Designing a nanobody against a bacterial OB-fold protein

How can a nanobody grip a site made largely of loops, where oily side chains lie among charged ones and exposed backbone? It must bury the nonpolar surface without leaving polar groups stranded. The target here is an OB-fold domain-containing protein from Burkholderiales.

Target sequence: MKRILIAAVLTATAVMAQAQYVGPSTVPATTVKALTEQGKDDQHAVLRGKIVNSVGHERYQFDDGTGQIRIKIDKKLWPAGQPVDASTQVELLGEYDKELFGDSKFKVKQIRIL

Starting nanobody: QVQLVESGGGLVQPGGSLRLSCVDSRSISDDDYLNWYRQAPGKERELVAALNYDGSTYYADSVKGRFTISRDNAKNTVYLQMRDLKPEDTAVYYCNLWNPETLRIGPWGQGTQVTVSS

Backbone model:
């Protein structure tokens, strides 16, 4: 009965090799409000909104309509040929840095213009 | 307050070359991102080439291998060297500066006309 199943297992190995090519991880979109109220330190997140002003030292204020959060964008992350102003809708992939003794912030890893 | 003046356009035959220049009346900052755009009649303005502060470049697929962006800080000038020009390169060419510190895309100048025809 179950001892005949061993021969079928050999054919499944070729199929598994084909299936291993898929696919990048996706980080679910969230909001500034959700991050600031329920976010965990080092939580990866995707935010959609606008970078509304610079505050110096590679830091900016970001607003998505649910709240504002300080973000950090290393100079090298700004892609060539994609200028951004306060009216530009963007998607930010990054990490939430929860601070015990100061303002929490979002460290940007990637910028995409929507 | 920023005033960019494009020059170096003209009429050229297919396969020809032109070098466009862009001069800012004030000094170009090392932090400025330098961009060349073009607008053909009846089309939207498109990014052609960009030069970041760190020397990295971007080129639109339609111009890769034919166009080269560069800067000369001593002359406060940005160049677009165009080679192997084609009729589809016919457009008004604009330069623009962007600085992430201000998050502003500057106003457009009058541009310089490039016409490629046989």
């Amino acid at each position: 009965m179950k001892r005949i199943l061993i021969a079928a297992v050999l054919t499944a190995t070729a199929v598994m090799a084909q299936a291993q090519y898929v696919g990048p991880s996706t980080v679910p979109a969230t909001t500034v409000k959700a991050l600031t109220e329920q976010g965990k330190d080092d939580q990866h997140a995707v935010l959609r909104g606008k970078i509304v002003n610079s505050v110096g030292h590679e830091r900016y204020q970001f607003d998505d309509g649910t709240g504002q959060i300080r973000i950090k964008i290393d100079k090298k992350l700004w892609p060539a040929g994609q200028p951004v102003d306060a009216s530009t809708q963007v998607e930010l992939l990054g990490e939430y840095d929860k601070e015990l003794f100061g303002d929490s912030k979002f460290k940007v890893k990637q910028i995409r213009i929507l | 307050q920023v005033q960019l003046v494009e020059s170096g356009g003209g009429l050229v035959q297919p396969g020809g070359s032109l070098r466009l220049s862009c001069v800012d009346s004030r000094s170009i900052s090392d932090d400025d991102y330098l961009n060349w755009y073009r607008q053909a009649p009846g089309k939207e303005r498109e990014l052609v080439a960009a030069l970041n502060y760190d020397g990295s470049t971007y080129y639109a697929d339609s111009v890769k291998g034919r166009f080269t962006i560069s800067r000369d800080n001593a002359k406060n000038t940005v160049y677009l060297q165009m080679r192997d020009l084609k009729p589809e390169d016919t457009a008004v060419y604009y330069c623009n500066l962007w600085n992430p510190e201000t998050l502003r895309i500057g106003p457009w100048g009058q541009g310089t006309q490039v016409t490629v025809s046989s």

All structures and binding effects described here are predicted by computation, not measured. Residues are numbered sequentially along each chain, without antibody-specific numbering. Mutations are always in the binder, and each trial is compared with the parent sequence, the best design up to that point.

Trial 1. What does L103G in CDR3 do? Result: Predicted affinity is lower. Leucine packs against target I51, N53, Y60 and W78, and glycine has no side chain to cover this largely nonpolar patch. The variant has no reliable pose, and leucine stays.

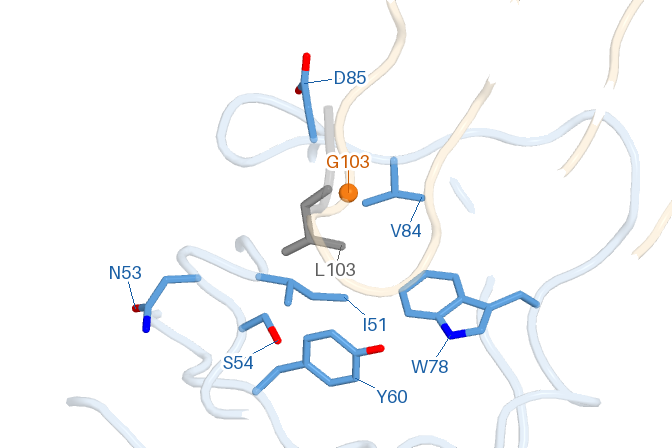
L103G, laid onto the parent's pose, near target I51, Y60 and W78, with the old side chain gray, the new orange and target residues blue. Throughout, dashed lines are the polar contacts of just the one model drawn; the discussion ignores those that don't recur across predictions.

Trial 2. How does Y58N in CDR2 fare? Result: The variant is expected to be a stronger binder and becomes the parent sequence. Tyrosine only grazes target A80, whereas asparagine settles against it. The smaller amide may fit this loop better.

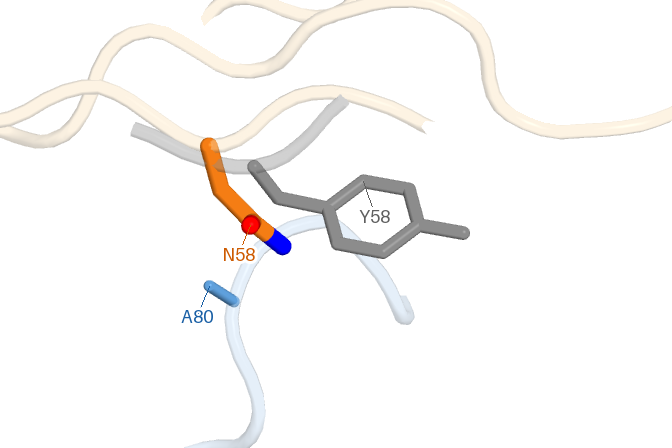
Y58N beside target A80.

Trial 3. What follows from W98F in CDR3? Result: Predicted affinity is much lower, so tryptophan remains. It lies against target W78, P83 and V84 and hydrogen-bonds to the V84 backbone. Phenylalanine is smaller and lacks the ring NH, and no dependable pose emerges.

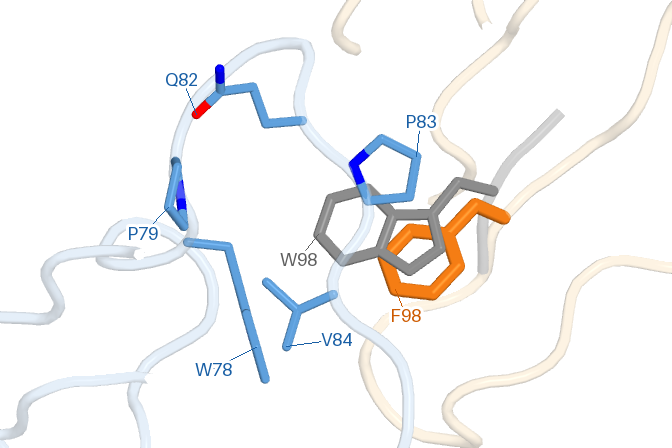
W98F with target W78, P83 and V84.

Trial 4. What is the effect of Y53L in CDR2? Result: A weaker binder is expected, and the mutation is dropped. Tyrosine rests on target K75, which leucine hardly reaches. A flat ring probably covers lysine's hydrocarbon stem better.

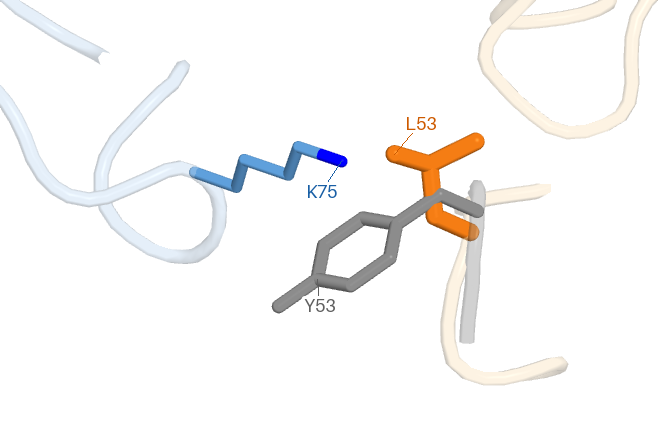
Y53L near target K75, with the old binder laid onto the new pose.

Trial 5. How does D31T+Y33H+Y53F+D54E, across CDR1 and CDR2, compare? Result: Predicted affinity is much higher, and all four carry forward. T31 gives up aspartate's salt bridge to target K75. H33 packs on target W78, which tyrosine only brushed in this parent. F53 extends the ring's contact from target K75 to K76, and E54 reaches K76 where aspartate had no steady partner.

Elsewhere, binder N35 gains a hydrogen bond to the target G81 backbone, binder L47 and A50 meet target Q82 and G81, and binder I105 leaves target D85. Broader contact may explain the gain, but no single mutation can be credited.

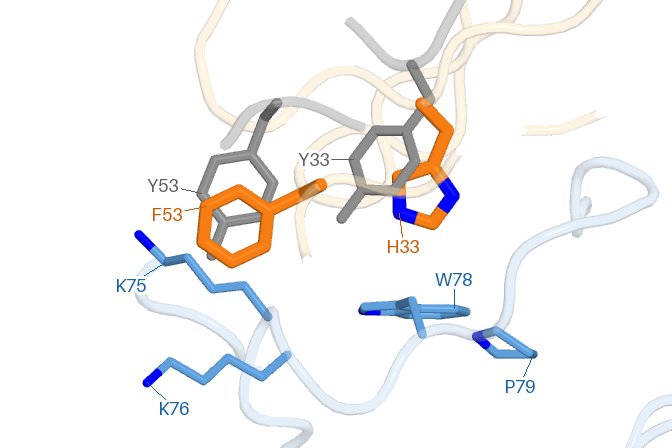
Y33H and Y53F with target K75, K76 and W78.

Trial 6. What happens with T31D+E54D+S56G+L103F, spanning all three CDRs? Result: The design is expected to be a far weaker binder and is discarded. D31 restores the salt bridge to target K75, but D54 loses target K76 and G56 loses a faint touch on target A80. F103 trades target W78 for I51, V84 and D85, while binder N35, L47 and A50 lose their newly gained contacts. The salt bridge cannot rescue this combination.

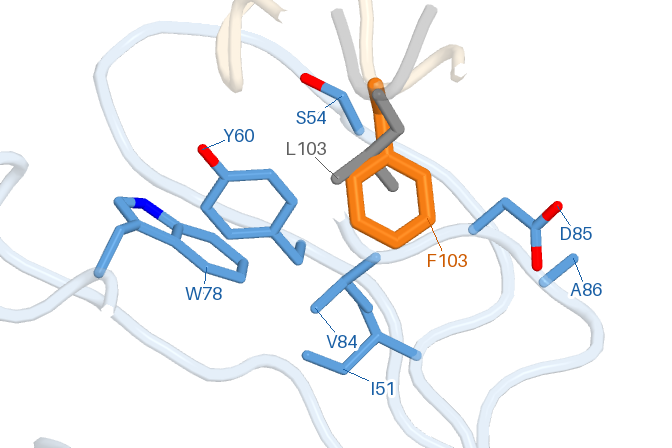
L103F among target I51, Y60, W78, V84 and D85.

Trial 7. What does A50G in CDR2 change? Result: Predicted affinity is about the same, and the parent sequence stands. Without the methyl group, packing on target A80 and G81 fades. Binder N35 and N52 also lose hydrogen bonds, and binder L47 leaves target Q82. The contacts do not explain why this costs so little.

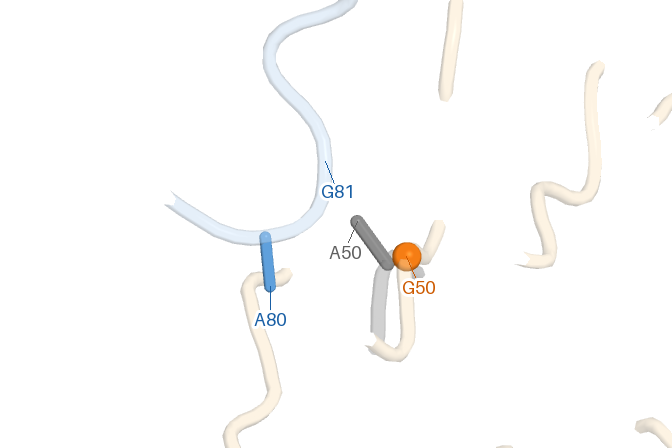
A50G beside target A80 and G81.

Trial 8. How does A50I+S56N+P100F+L103Y, in CDR2 and CDR3, fare? Result: Predicted affinity falls sharply, and none is kept. In the parent, A50 and S56 lie by target A80, while P100 and L103 both contact target Y60 and W78. All four replacements are larger, so crowding is plausible, but no credible pose is available to show it.

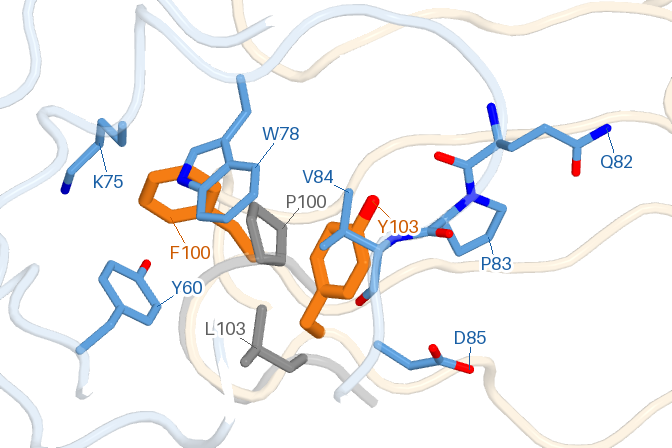
L103Y and P100F, laid onto the parent's pose, near target Y60 and W78.

Trial 9. What comes of N35S in CDR1? Result: A much weaker binder is expected, so asparagine stays. Serine is probably too short to keep the hydrogen bond to the target G81 backbone, and binder N52 loses its bond to the target W78 backbone too. Both bonds also vanish in trial 7 at little cost, so they cannot be the whole explanation.

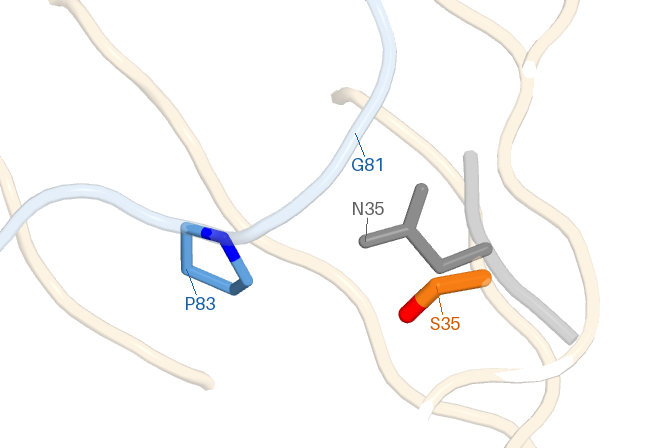
N35S near target G81 and P83.

Trial 10. What does W98F do in the current parent sequence? Result: Predicted affinity is again much lower, and tryptophan is retained. Phenylalanine still packs on target W78, P83 and V84 but cannot hydrogen-bond to the V84 backbone. Binder L47, A50 and N52 lose contacts too, suggesting that the larger ring helps seat the whole interface.

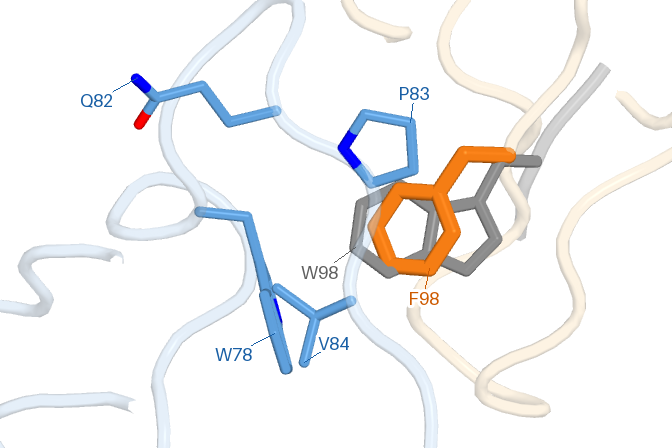
W98F with target W78, Q82, P83 and V84.

Trial 11. How does N35K+F53L+P100G+E101L, across the three CDRs, compare? Result: This is expected to be a far weaker binder and is set aside. In the parent, N35, P100 and E101 hydrogen-bond to target G81, Y60 and S54 respectively, and F53 covers target K75 and K76. Losing an amide, an aromatic ring and proline's rigidity could each matter, but the pose is too uncertain to assign blame.

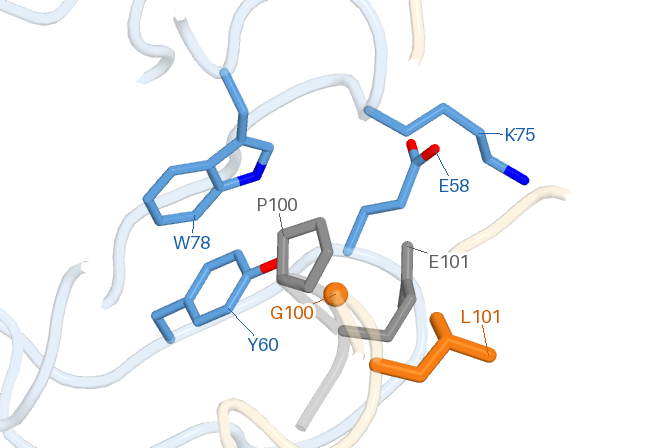
E101L and P100G, laid onto the parent's pose, near target E58, Y60, K75 and W78.

Trial 12. What is the outcome of W98K in CDR3? Result: Predicted affinity drops steeply, and the parent sequence is unchanged. No trustworthy pose is found. A thin, charged lysine is probably a poor substitute for a broad ring against nonpolar target W78, P83 and V84.

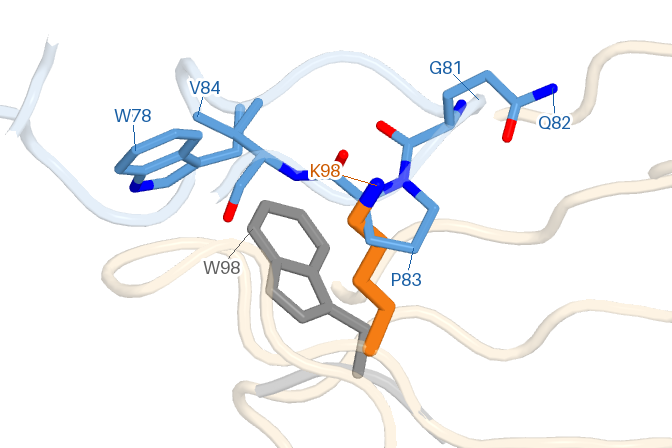
W98K, laid onto the parent's pose, near target W78, P83 and V84.

Trial 13. What does P100L in CDR3 do? Result: The variant is expected to be a weaker binder, so proline stays. Leucine keeps the backbone hydrogen bond to target Y60 and the packing on W78, and adds target K75. However, binder N35, L47 and A50 lose contacts at target G81 and Q82. Proline may hold CDR3 in a shape that lets the rest fit.

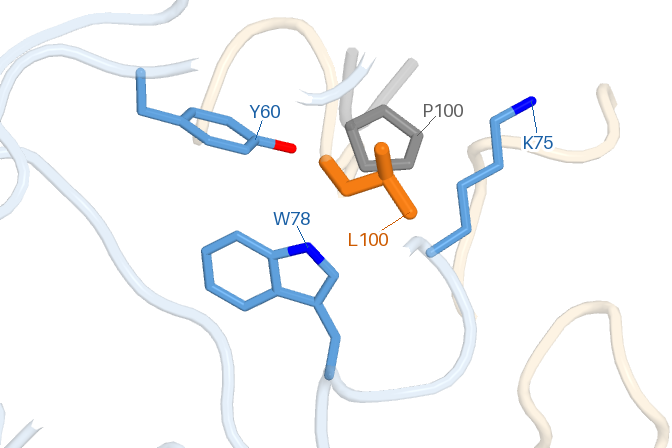
P100L with target Y60, K75 and W78.

Trial 14. How does N99D in CDR3 fare? Result: Predicted affinity is higher, making this the parent sequence. Neither residue touches the target steadily. A close approach between two negative charges, binder E101 and target E58, disappears, so the benefit may come indirectly from a shift in the loop.

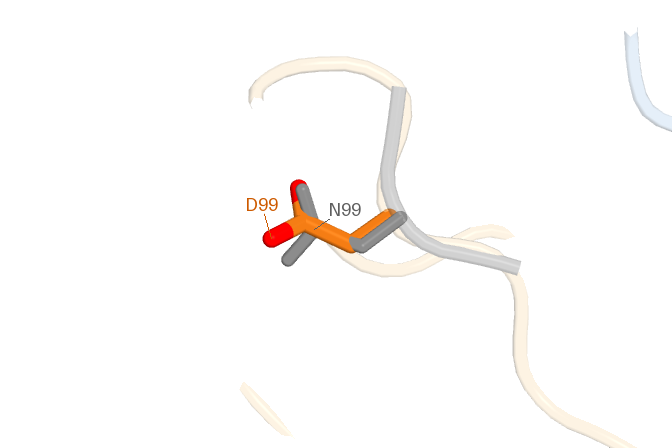
N99D, with no target residue close enough to be drawn.

Trial 15. What does P100L do alongside D99? Result: Predicted affinity is much lower, and proline is kept. Leucine again adds target K75 to its contacts with Y60 and W78. Binder D30 gains a salt bridge to target K75, and binder W98 recovers a hydrogen bond to target V84 that this parent lacks. Yet binder T31, L47 and A50 lose packing, which may outweigh those gains.

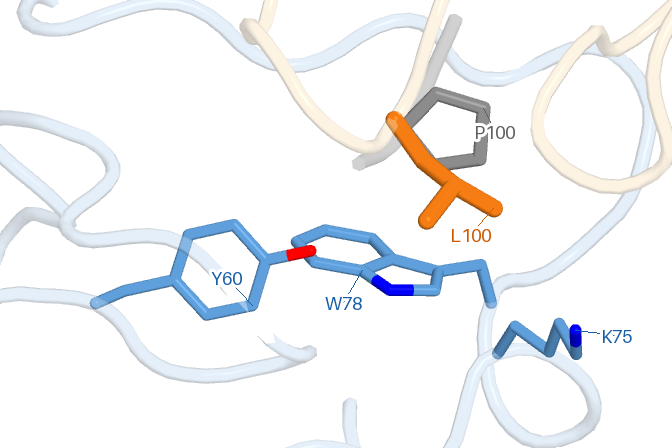
P100L beside target Y60, K75 and W78.

Trial 16. What follows from E101F in CDR3? Result: A weaker binder is expected, and glutamate remains. Phenylalanine keeps the backbone hydrogen bond to target S54 and packs on target E58. It cannot make glutamate's salt bridge to target K75 or its hydrogen bonds to the H57 and E58 backbone, which likely accounts for the loss.

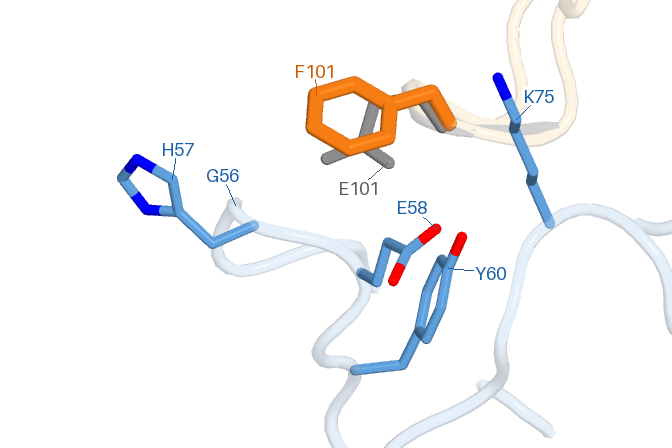
E101F with target H57, E58 and K75.

Trial 17. How does A50F+N52K+L103H+I105F, in CDR2 and CDR3, compare? Result: Predicted affinity is far lower, and all four are rejected. In the parent, A50 and N52 fit against target A80, N52 hydrogen-bonds to the target W78 backbone, L103 covers target Y60 and W78, and I105 rests on target P83. Added bulk and polarity may disrupt this fit, but without a reliable pose the cause is unresolved.

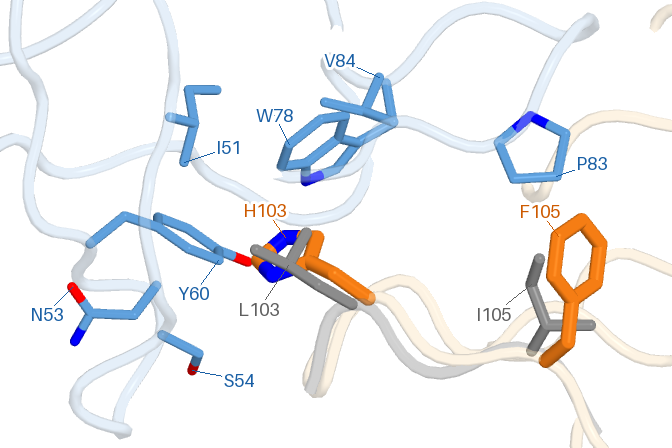
L103H and I105F, laid onto the parent's pose, near target Y60, W78 and P83.

Trial 18. What is the effect of P100I in CDR3? Result: The variant is expected to be a much weaker binder and is not adopted. Isoleucine keeps proline's contacts with target Y60 and W78 and adds K75. Binder W98, L103 and I105 gain contacts, but binder T31, L47 and A50 lose some. As with leucine, replacing proline seems to reseat the binder less favorably.

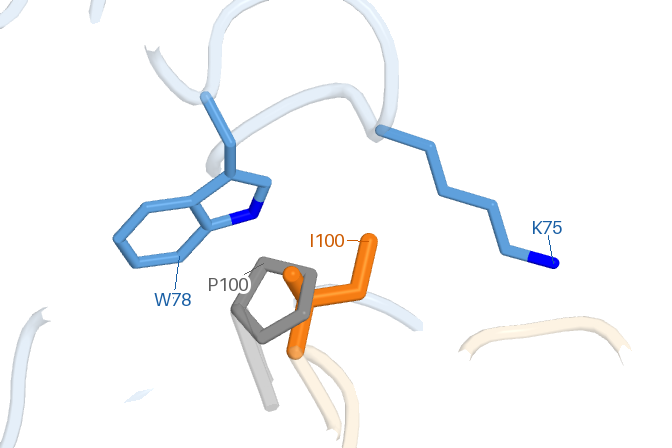
P100I near target K75 and W78, with the old binder laid onto the new pose.

The best design is the one from trial 14, carrying D31T+Y33H+Y53F+D54E+Y58N+N99D. Its predicted affinity is much higher than that of the starting nanobody, and its interface is modelled with confidence.

Final sequence: QVQLVESGGGLVQPGGSLRLSCVDSRSISDTDHLNWYRQAPGKERELVAALNFEGSTNYADSVKGRFTISRDNAKNTVYLQMRDLKPEDTAVYYCNLWDPETLRIGPWGQGTQVTVSS

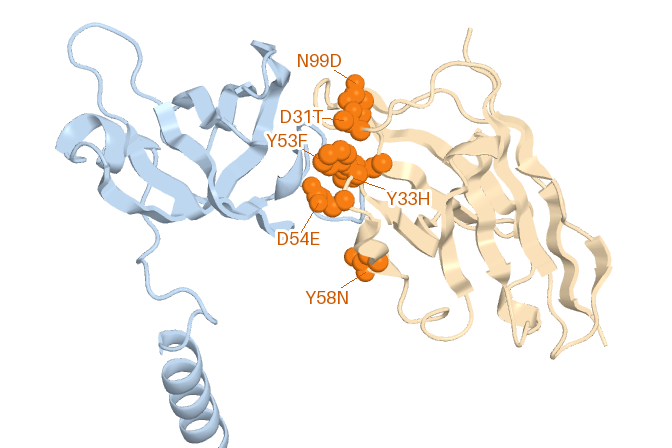
The final complex, with the target pale blue, the binder pale orange and side chains that differ from the start as orange spheres.

What does this target want from a binder? The predictions favor a nonpolar core around target W78: tryptophan at binder position 98, also covering target P83 and V84, proline at 100 and leucine at 103. Around that core they favor polar groups that meet target backbone, with binder N35 at target G81, N52 at W78 and N58 at A80, though N52 is never tested alone.

Near the target's lysines, they favor glutamate at binder 101 and an aromatic ring at 53, with F53 and E54 supported only as part of a set with T31 and H33. Aspartate at 99 appears to help indirectly, and position 50 accepts alanine or glycine. The predictions argue against shrinking binder 35 or 98, stripping the side chain from 103, or exchanging P100 or E101 for larger hydrophobic residues, even when these add contacts.